Redesigning a nanobody against acylphosphatase

The target is acylphosphatase from Chlamydiia: MIGNKHPLIEFHIIVTGRVQGVFFRAKTKDHADNLKLKGYVRNLSNGSVEICVIGEEIDTLLDALKKELLPVQIDEMKVLKRPLTKTYDDFTIKY

The starting nanobody, numbered sequentially along its chain: QVQLQQSGGGLVQAGGSLRLSCAASGRFFSVLSFGWFRQAPGKEREFVGGIRGLTDRTTYADSVRGRFTISRDDAKATVYLQMNSLKPEDTAVYYCATDESRSRPIRGPDYLIWGQGTQVTVSS

Modelled complex:
Amino acid sequence: MIGNKHPLIEFHIIVTGRVQGVFFRAKTKDHADNLKLKGYVRNLSNGSVEICVIGEEIDTLLDALKKELLPVQIDEMKVLKRPLTKTYDDFTIKY
Amino acid sequence: QVQLQQSGGGLVQAGGSLRLSCAASGRFFSVLSFGWFRQAPGKEREFVGGIRGLTDRTTYADSVRGRFTISRDDAKATVYLQMNSLKPEDTAVYYCATDESRSRPIRGPDYLIWGQGTQVTVSS
Repeated sequence: MIGNKHPLIEFHIIVTGRVQGVFFRAKTKDHADNLKLKGYVRNLSNGSVEICVIGEEIDTLLDALKKELLPVQIDEMKVLKRPLTKTYDDFTIKY
Repeated sequence: QVQLQQSGGGLVQAGGSLRLSCAASGRFFSVLSFGWFRQAPGKEREFVGGIRGLTDRTTYADSVRGRFTISRDDAKATVYLQMNSLKPEDTAVYYCATDESRSRPIRGPDYLIWGQGTQVTVSS
């Protein structure tokens, strides 16, 4: 047993900018699937997008999203950490 | 492009404390990783420590472990280096740095965006 003090964490990344109605959720899912990440992506009522993600290659996902081209235009990404409260078998788009 | 504005520093007696600040302008602060480096006269720039944006996990060079602490404040888009139990050998110009294109931890000096540097002088 490794005496690890890191509890199981899911990351919630709030992405602002021109990110709704521009296929951003679909692009996020494609990247997440290629990286074998679990979780979901959904639009929020304030015009931002929430990405919930668990896995090892989350930095790689973020780097890929920073490179997305027009019409996607990301202004900011903010990271929130939450305890993992359920399991995810894949990465899905929530509506 | 991200810009880094440093503050803090100055002259302090051995055993004292200082806090350095590194304010970031631009996008992606919450997911950027930051590093602190220092360069004494006649020496190469060396890694002091870093903080990973995604996790807030910190790492430190052996020479400062236990005495220096890196933290950040997302609301102020600012990274801090708290330096305690300062020694004359800590005298150097201190630099903060980030990599706008990669979110992974910063370990070495290549391809970084640098702050302007701030002098720390520890007198015996």

All structures and outcomes here are computational predictions, not laboratory measurements.

Round 1 pairs Arg27Leu in CDR1 with Arg57Phe in CDR2. The binder's Arg27 hydrogen-bonds to the backbone of target Ile74 and rests on Asp75, while Arg57 has no steady contact. Carrying these substitutions, the nanobody is predicted to bind far more weakly than the starting design, which remains the parent sequence. No reliable pose emerges. Leucine's side chain cannot donate a hydrogen bond, which may matter, though Phe57 could share the blame.

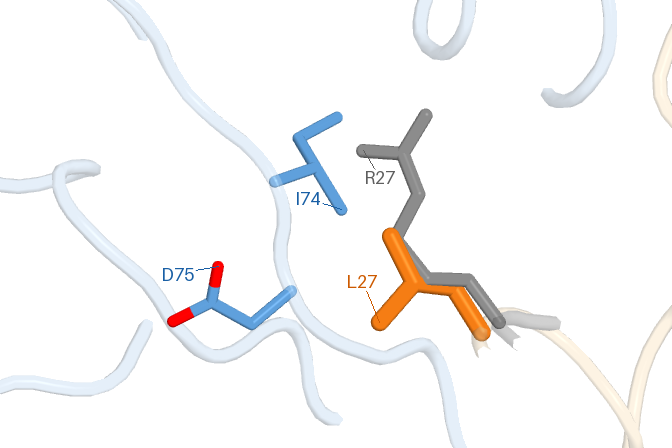
Arg27Leu beside target Ile74 and Asp75, with the old side chain gray, the new one orange and target residues blue. Throughout, dashed lines are the polar contacts of just the one model drawn; the discussion ignores those that don't recur across predictions.

Round 2 tries Leu54Thr in CDR2 and Ser103Glu in CDR3. Leu54 lies against target Phe11, Ile58 and Val79; Ser103 touches target Asp59 and hydrogen-bonds to Asp63 and Lys66. This variant is a weaker predicted binder than the parent sequence and is dropped. Its placement is uncertain, but threonine offers less hydrophobic surface, and glutamate could be repelled by the two aspartates.

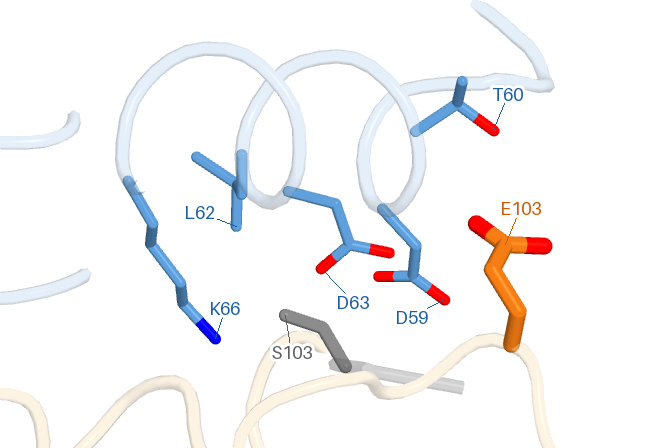
Ser103Glu overlaid on the parent's pose, near target Asp59, Asp63 and Lys66.

Round 3 combines Arg27Pro and Phe28Leu in CDR1. Next to Arg27's contacts with target Ile74 and Asp75, the binder's Phe28 nestles against target Lys66, Ile74 and Met77. The modelled complex binds far less tightly, so neither is kept. With no dependable pose, one can only suspect the missing arginine hydrogen bond, the missing aromatic ring, or both.

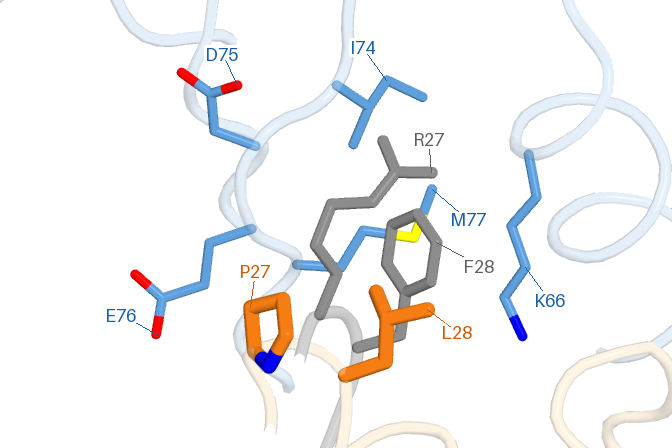
Arg27Pro and Phe28Leu near target Lys66, Ile74, Asp75 and Met77.

Round 4 makes Leu54Ile and Ser103Ala, changing the leucine on the target's Phe11 patch and the serine bonded to target Asp63 and Lys66. Against the target, these make for a much worse predicted binder, and the parent sequence stands. The binding mode is unresolved. Alanine lacks serine's hydroxyl, and isoleucine branches closer to the backbone than leucine, so even these modest changes might spoil the fit.

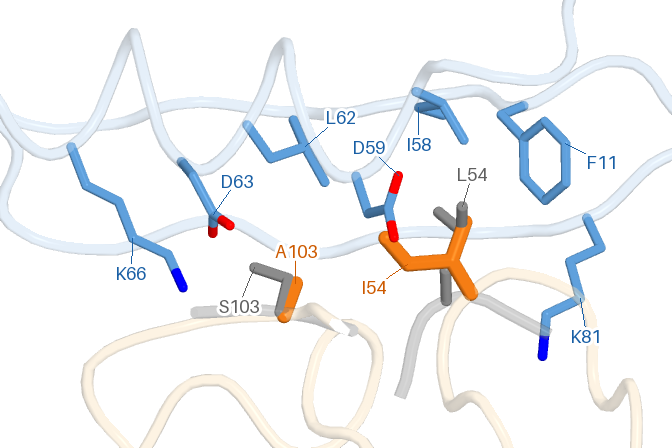
Leu54Ile and Ser103Ala among target Phe11, Ile58, Asp63 and Lys66.

Round 5 introduces Ser30Gly in CDR1 and Ser101Lys in CDR3. Ser30 only grazes target Met77, Lys78 and Val79, and Ser101 brushes target Asp63. With both substitutions, the nanobody is expected to bind more strongly, and it becomes the parent sequence. Gly30 stays lightly against Met77 and Val79, and Lys101 skims Asp63 and Lys66. These faint contacts do not explain the gain, though extra positive charge near an acidic helix might help.

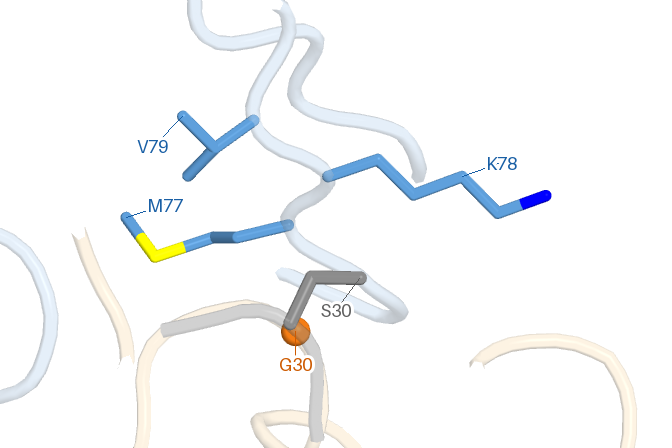
Ser30Gly near target Met77, Lys78 and Val79.

Round 6 puts two aromatics into CDR2 with Leu54Tyr and Thr55Trp. Leu54 covers target Phe11, Ile58 and Val79, while Thr55 touches Phe11 and hydrogen-bonds through its backbone to target Lys81. The variant is a weaker computed binder and is set aside. Yet Tyr54 keeps the leucine's partners, reaches target Leu62, hydrogen-bonds to Ile58 and Asp59, and takes over the backbone bond to Lys81. Trp55 leans on target Ile9, Phe11 and Lys81, and the binder's Arg52 gains a salt bridge to target Glu57. The added contacts leave the loss unexplained, unless accommodating two large rings strains the loop.

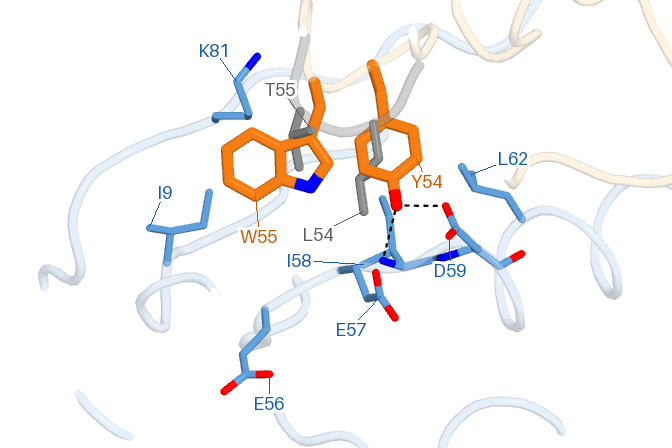
Leu54Tyr and Thr55Trp near target Ile9, Ile58, Asp59, Leu62 and Lys81.

Round 7 tests Thr55Ser with Tyr111Asp in CDR3. Thr55 meets target Phe11 and Lys81, whereas Tyr111 has no lasting contact with the target. The complex is predicted to bind far less tightly, and the pair is discarded. Ser55 retains the backbone bond to Lys81 but leaves Phe11, and Asp111 makes no steady contact either. So small an interface change hardly accounts for the drop; Tyr111 may help support CDR3's shape.

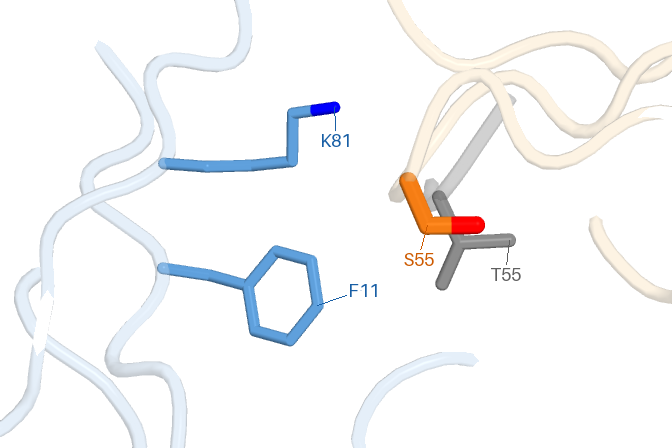
Thr55Ser beside target Phe11 and Lys81.

Round 8 brings Arg52Lys in CDR2 and Arg104Tyr in CDR3. Arg52 forms a salt bridge with target Asp59. In the current parent sequence, Arg104 forms one with target Glu57, touches Asp59 and hydrogen-bonds to Thr60. The substitutions make for a far worse binder in the prediction and are not retained. No clear pose is found. Tyrosine gives up a positive charge facing acidic residues, and lysine may not reproduce arginine's hydrogen-bond geometry.

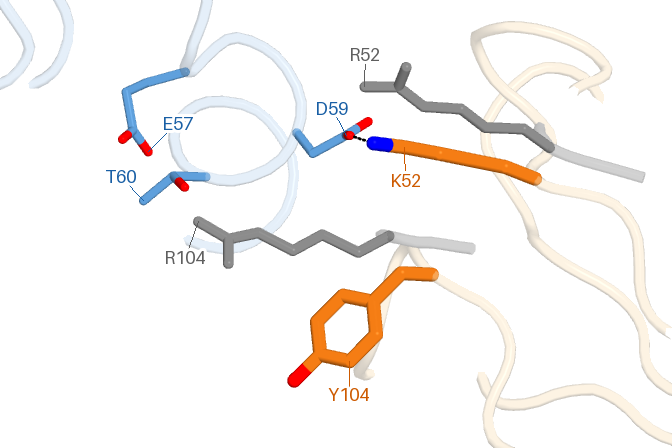
Arg104Tyr and Arg52Lys near target Glu57, Asp59 and Thr60.

Round 9 joins Leu54Asp to Arg102Lys in CDR3. Leu54 sits on the target's hydrophobic Phe11, Ile58 and Val79, while Arg102 just reaches target Asp63 and Lys66. Carrying both, the nanobody is expected to bind much more weakly, leaving the parent sequence unchanged. It cannot be placed with confidence. Burying a carboxylate on that greasy patch would be costly, although Lys102 may also contribute.

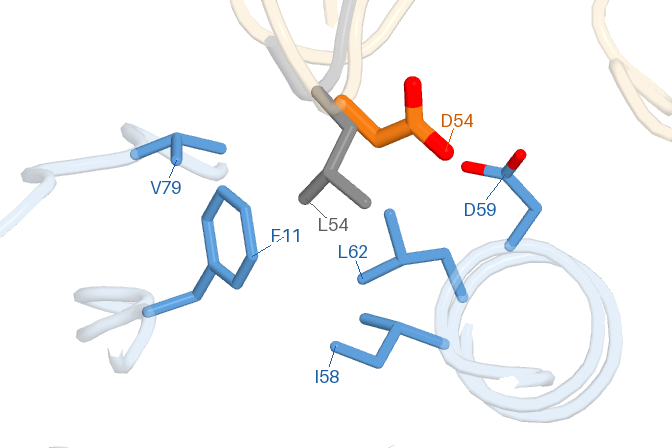
Leu54Asp overlaid on the parent's pose, near target Phe11, Ile58 and Val79.

Round 10 combines Arg52His with Thr55Ser, replacing the arginine paired with target Asp59 and the threonine against target Phe11 and Lys81. This variant is a stronger predicted binder and takes over as the parent sequence. His52 hydrogen-bonds to Asp59, Ser55 keeps only the backbone bond to Lys81, and the binder's Arg104 stops resting on Asp59. Histidine may be a more compact partner for the aspartate, but the credit belongs to the pair. Since serine is acceptable here, Tyr111Asp looks the likelier culprit in round 7.

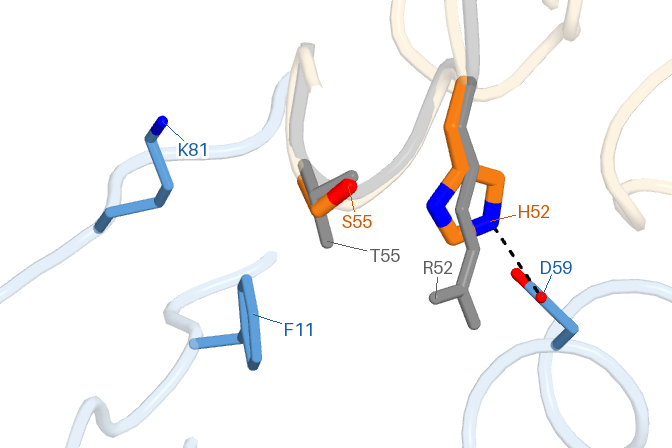
Thr55Ser and Arg52His near target Phe11, Asp59 and Lys81.

Round 11 tries Phe28Thr and Lys101His. Phe28 fits against target Lys66, Ile74 and Met77, while Lys101 lies at the fringe of target Asp63 and Lys66. The computed complex binds far less tightly, and neither substitution survives. The pose is unreliable. Threonine probably cannot cover the surface that the ring did, and histidine largely gives up lysine's charge.

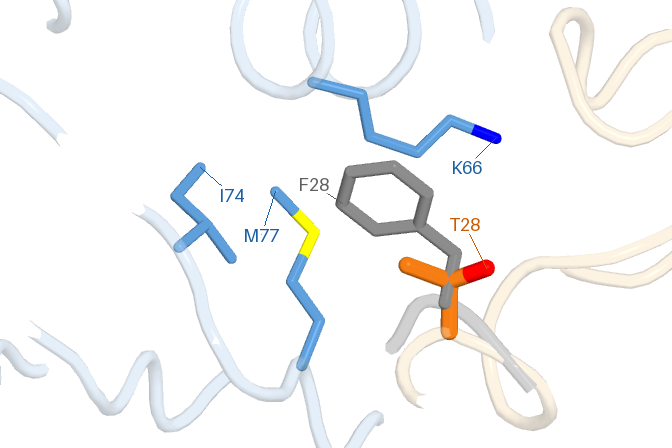
Phe28Thr beside target Lys66, Ile74 and Met77.

Round 12 makes Val31Leu in CDR1 along with Arg102Lys. Val31 contacts target Leu62 and Met77, and Arg102 grazes target Asp63 and Lys66. Together they make for a much worse modelled binder and are dropped. Leu31 additionally reaches target Val79, Phe28 picks up target Glu76, and Lys102 brushes only Asp63. Meanwhile, the binder's Glu100 loses a backbone hydrogen bond to target Lys66. The larger leucine may nudge the loops out of place, but Arg102Lys has now appeared in two poor variants and is also suspect.

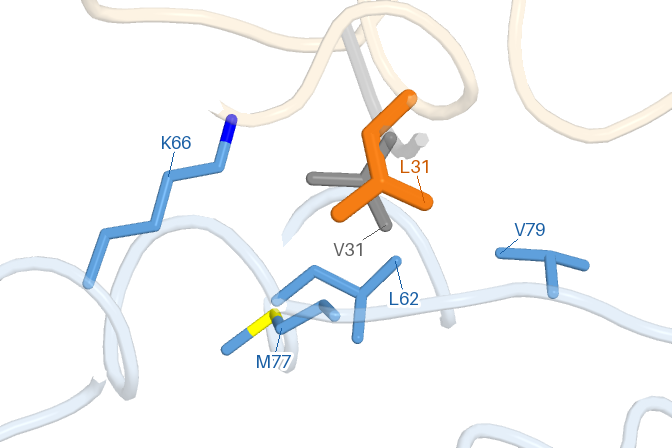
Val31Leu among target Leu62, Lys66, Met77 and Val79.

Round 13 pairs Arg27Val with Arg102Trp. The first arginine engages target Ile74 and Asp75; the second sits loosely by target Asp63 and Lys66. With these, predicted binding is far weaker, so the parent sequence stays. No convincing arrangement appears. Like leucine and proline, valine cannot supply Arg27's side-chain hydrogen bond, and the pair also removes two positive charges near aspartates.

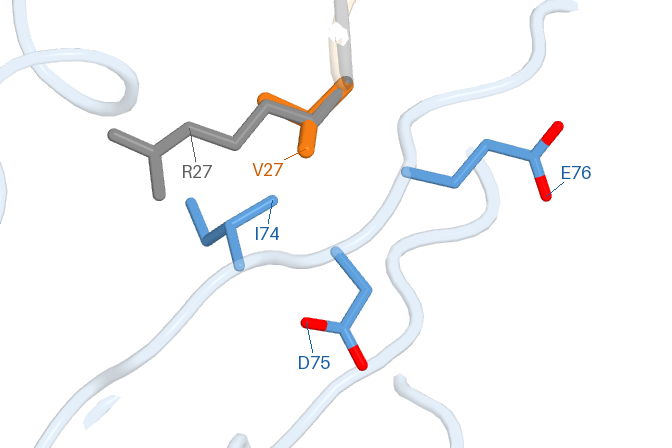
Arg27Val overlaid on the parent's pose, near target Ile74, Asp75 and Glu76.

Round 14 tests Phe28Gln and Ser55Asp, altering the ring against target Lys66, Ile74 and Met77 and the serine whose backbone bonds to target Lys81. The variant is a far weaker computed binder and is not carried forward. Its position on the target is unclear. Polar glutamine seems a poor match for the largely nonpolar surface under Phe28, and any attraction between Asp55 and Lys81 is evidently not enough.

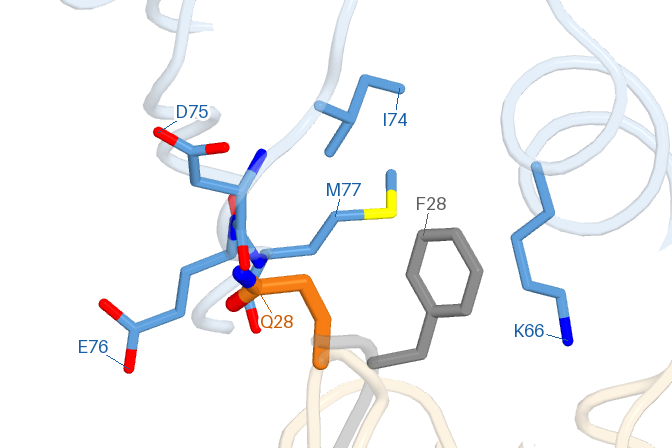
Phe28Gln overlaid on the parent's pose, near target Lys66, Ile74 and Met77.

Round 15 introduces His52Asn and Lys101Phe. His52 hydrogen-bonds to target Asp59, and Lys101 lightly touches target Asp63 and Lys66. The complex is expected to bind much less tightly, and both are rejected. Again there is no trustworthy pose. Asparagine may be too short to hold Asp59 in the same way, while phenylalanine puts a hydrophobic ring in charged surroundings.

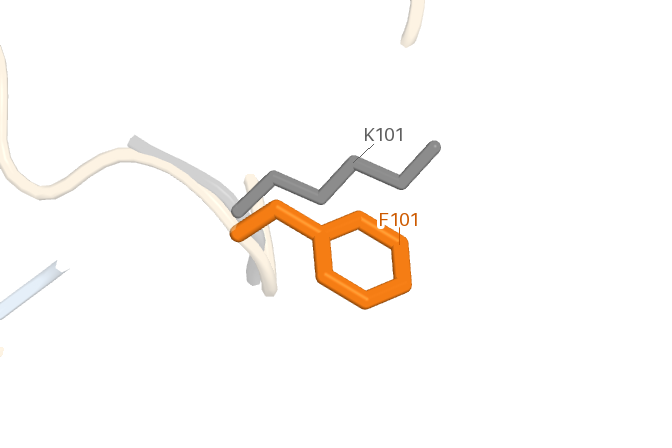
Lys101Phe, with no target residue close enough to be drawn.

Round 16 combines Leu32Asn in CDR1 with Asp56Ser in CDR2. Leu32 makes only glancing contact with target Lys66. Asp56, salt-bridged to target Lys81 in the starting design, by now merely brushes it. The substitutions make for a better predicted binder, which becomes the parent sequence. Asn32 hydrogen-bonds to Lys66, and Ser56 remains lightly against Lys81. An amide plausibly suits lysine's charged tip better than leucine does, though the serine may contribute too.

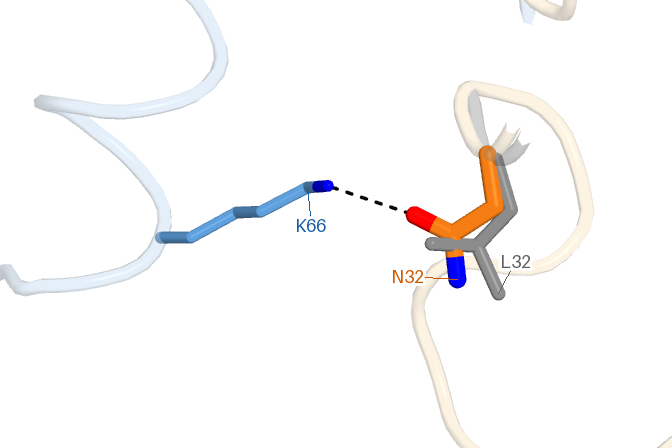
Leu32Asn beside target Lys66.

Round 17 tries Phe28Pro with His52Asn. Phe28 still lies on target Lys66, Ile74 and Met77, and His52 both rests on and hydrogen-bonds to target Asp59. Carrying this pair, the nanobody is predicted to bind far more weakly, and the parent sequence holds. No firm pose results. Proline removes the aromatic surface and constrains the backbone, while Asn52 has already featured in one large loss.

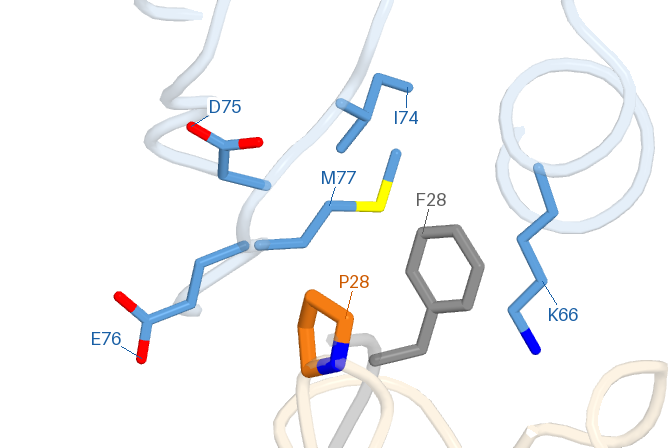
Phe28Pro overlaid on the parent's pose, near target Lys66, Ile74 and Met77.

The best design is the one from round 16, carrying Ser30Gly, Leu32Asn, Arg52His, Thr55Ser, Asp56Ser and Ser101Lys. It has a confidently modelled interface and is predicted to bind far better than the starting nanobody.

Its sequence is: QVQLQQSGGGLVQAGGSLRLSCAASGRFFGVNSFGWFRQAPGKEREFVGGIHGLSSRTTYADSVRGRFTISRDDAKATVYLQMNSLKPEDTAVYYCATDEKRSRPIRGPDYLIWGQGTQVTVSS

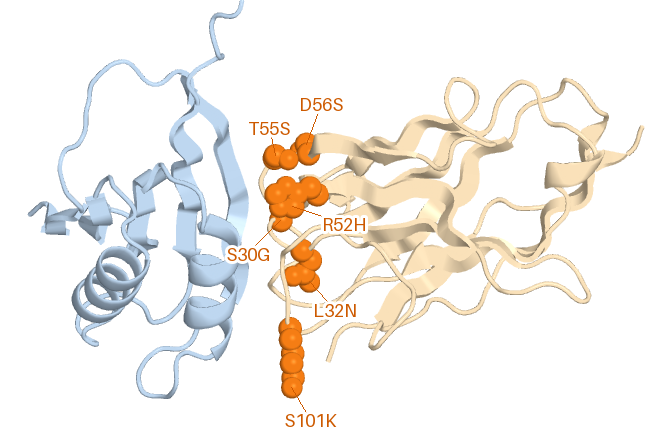
The whole final complex, with the target pale blue, the binder pale orange and side chains that differ from the start as orange spheres.

Because substitutions always came in pairs, single-position preferences are inferences. The predictions favor three hydrophobic anchors on the binder: aromatic Phe28 against target Lys66, Ile74 and Met77, compact Val31 against Leu62 and Met77, and Leu54 against Phe11, Ile58 and Val79. Around them, they favor well-placed polar partners: Arg27 for the backbone of target Ile74, Asn32 for Lys66, His52 for Asp59, small Ser103 for Asp63 and Lys66, and the backbone of Ser55 for Lys81.

The predictions also lean toward keeping positive residues at binder positions 101, 102 and 104, near the target's acidic stretch, and keeping Tyr111 despite its lack of steady contact. They argue against nonpolar replacements for Arg27, acidic residues at 54 or 103, asparagine at 52, and resizing or reshaping the hydrophobic anchors, even when added bulk brings more contacts.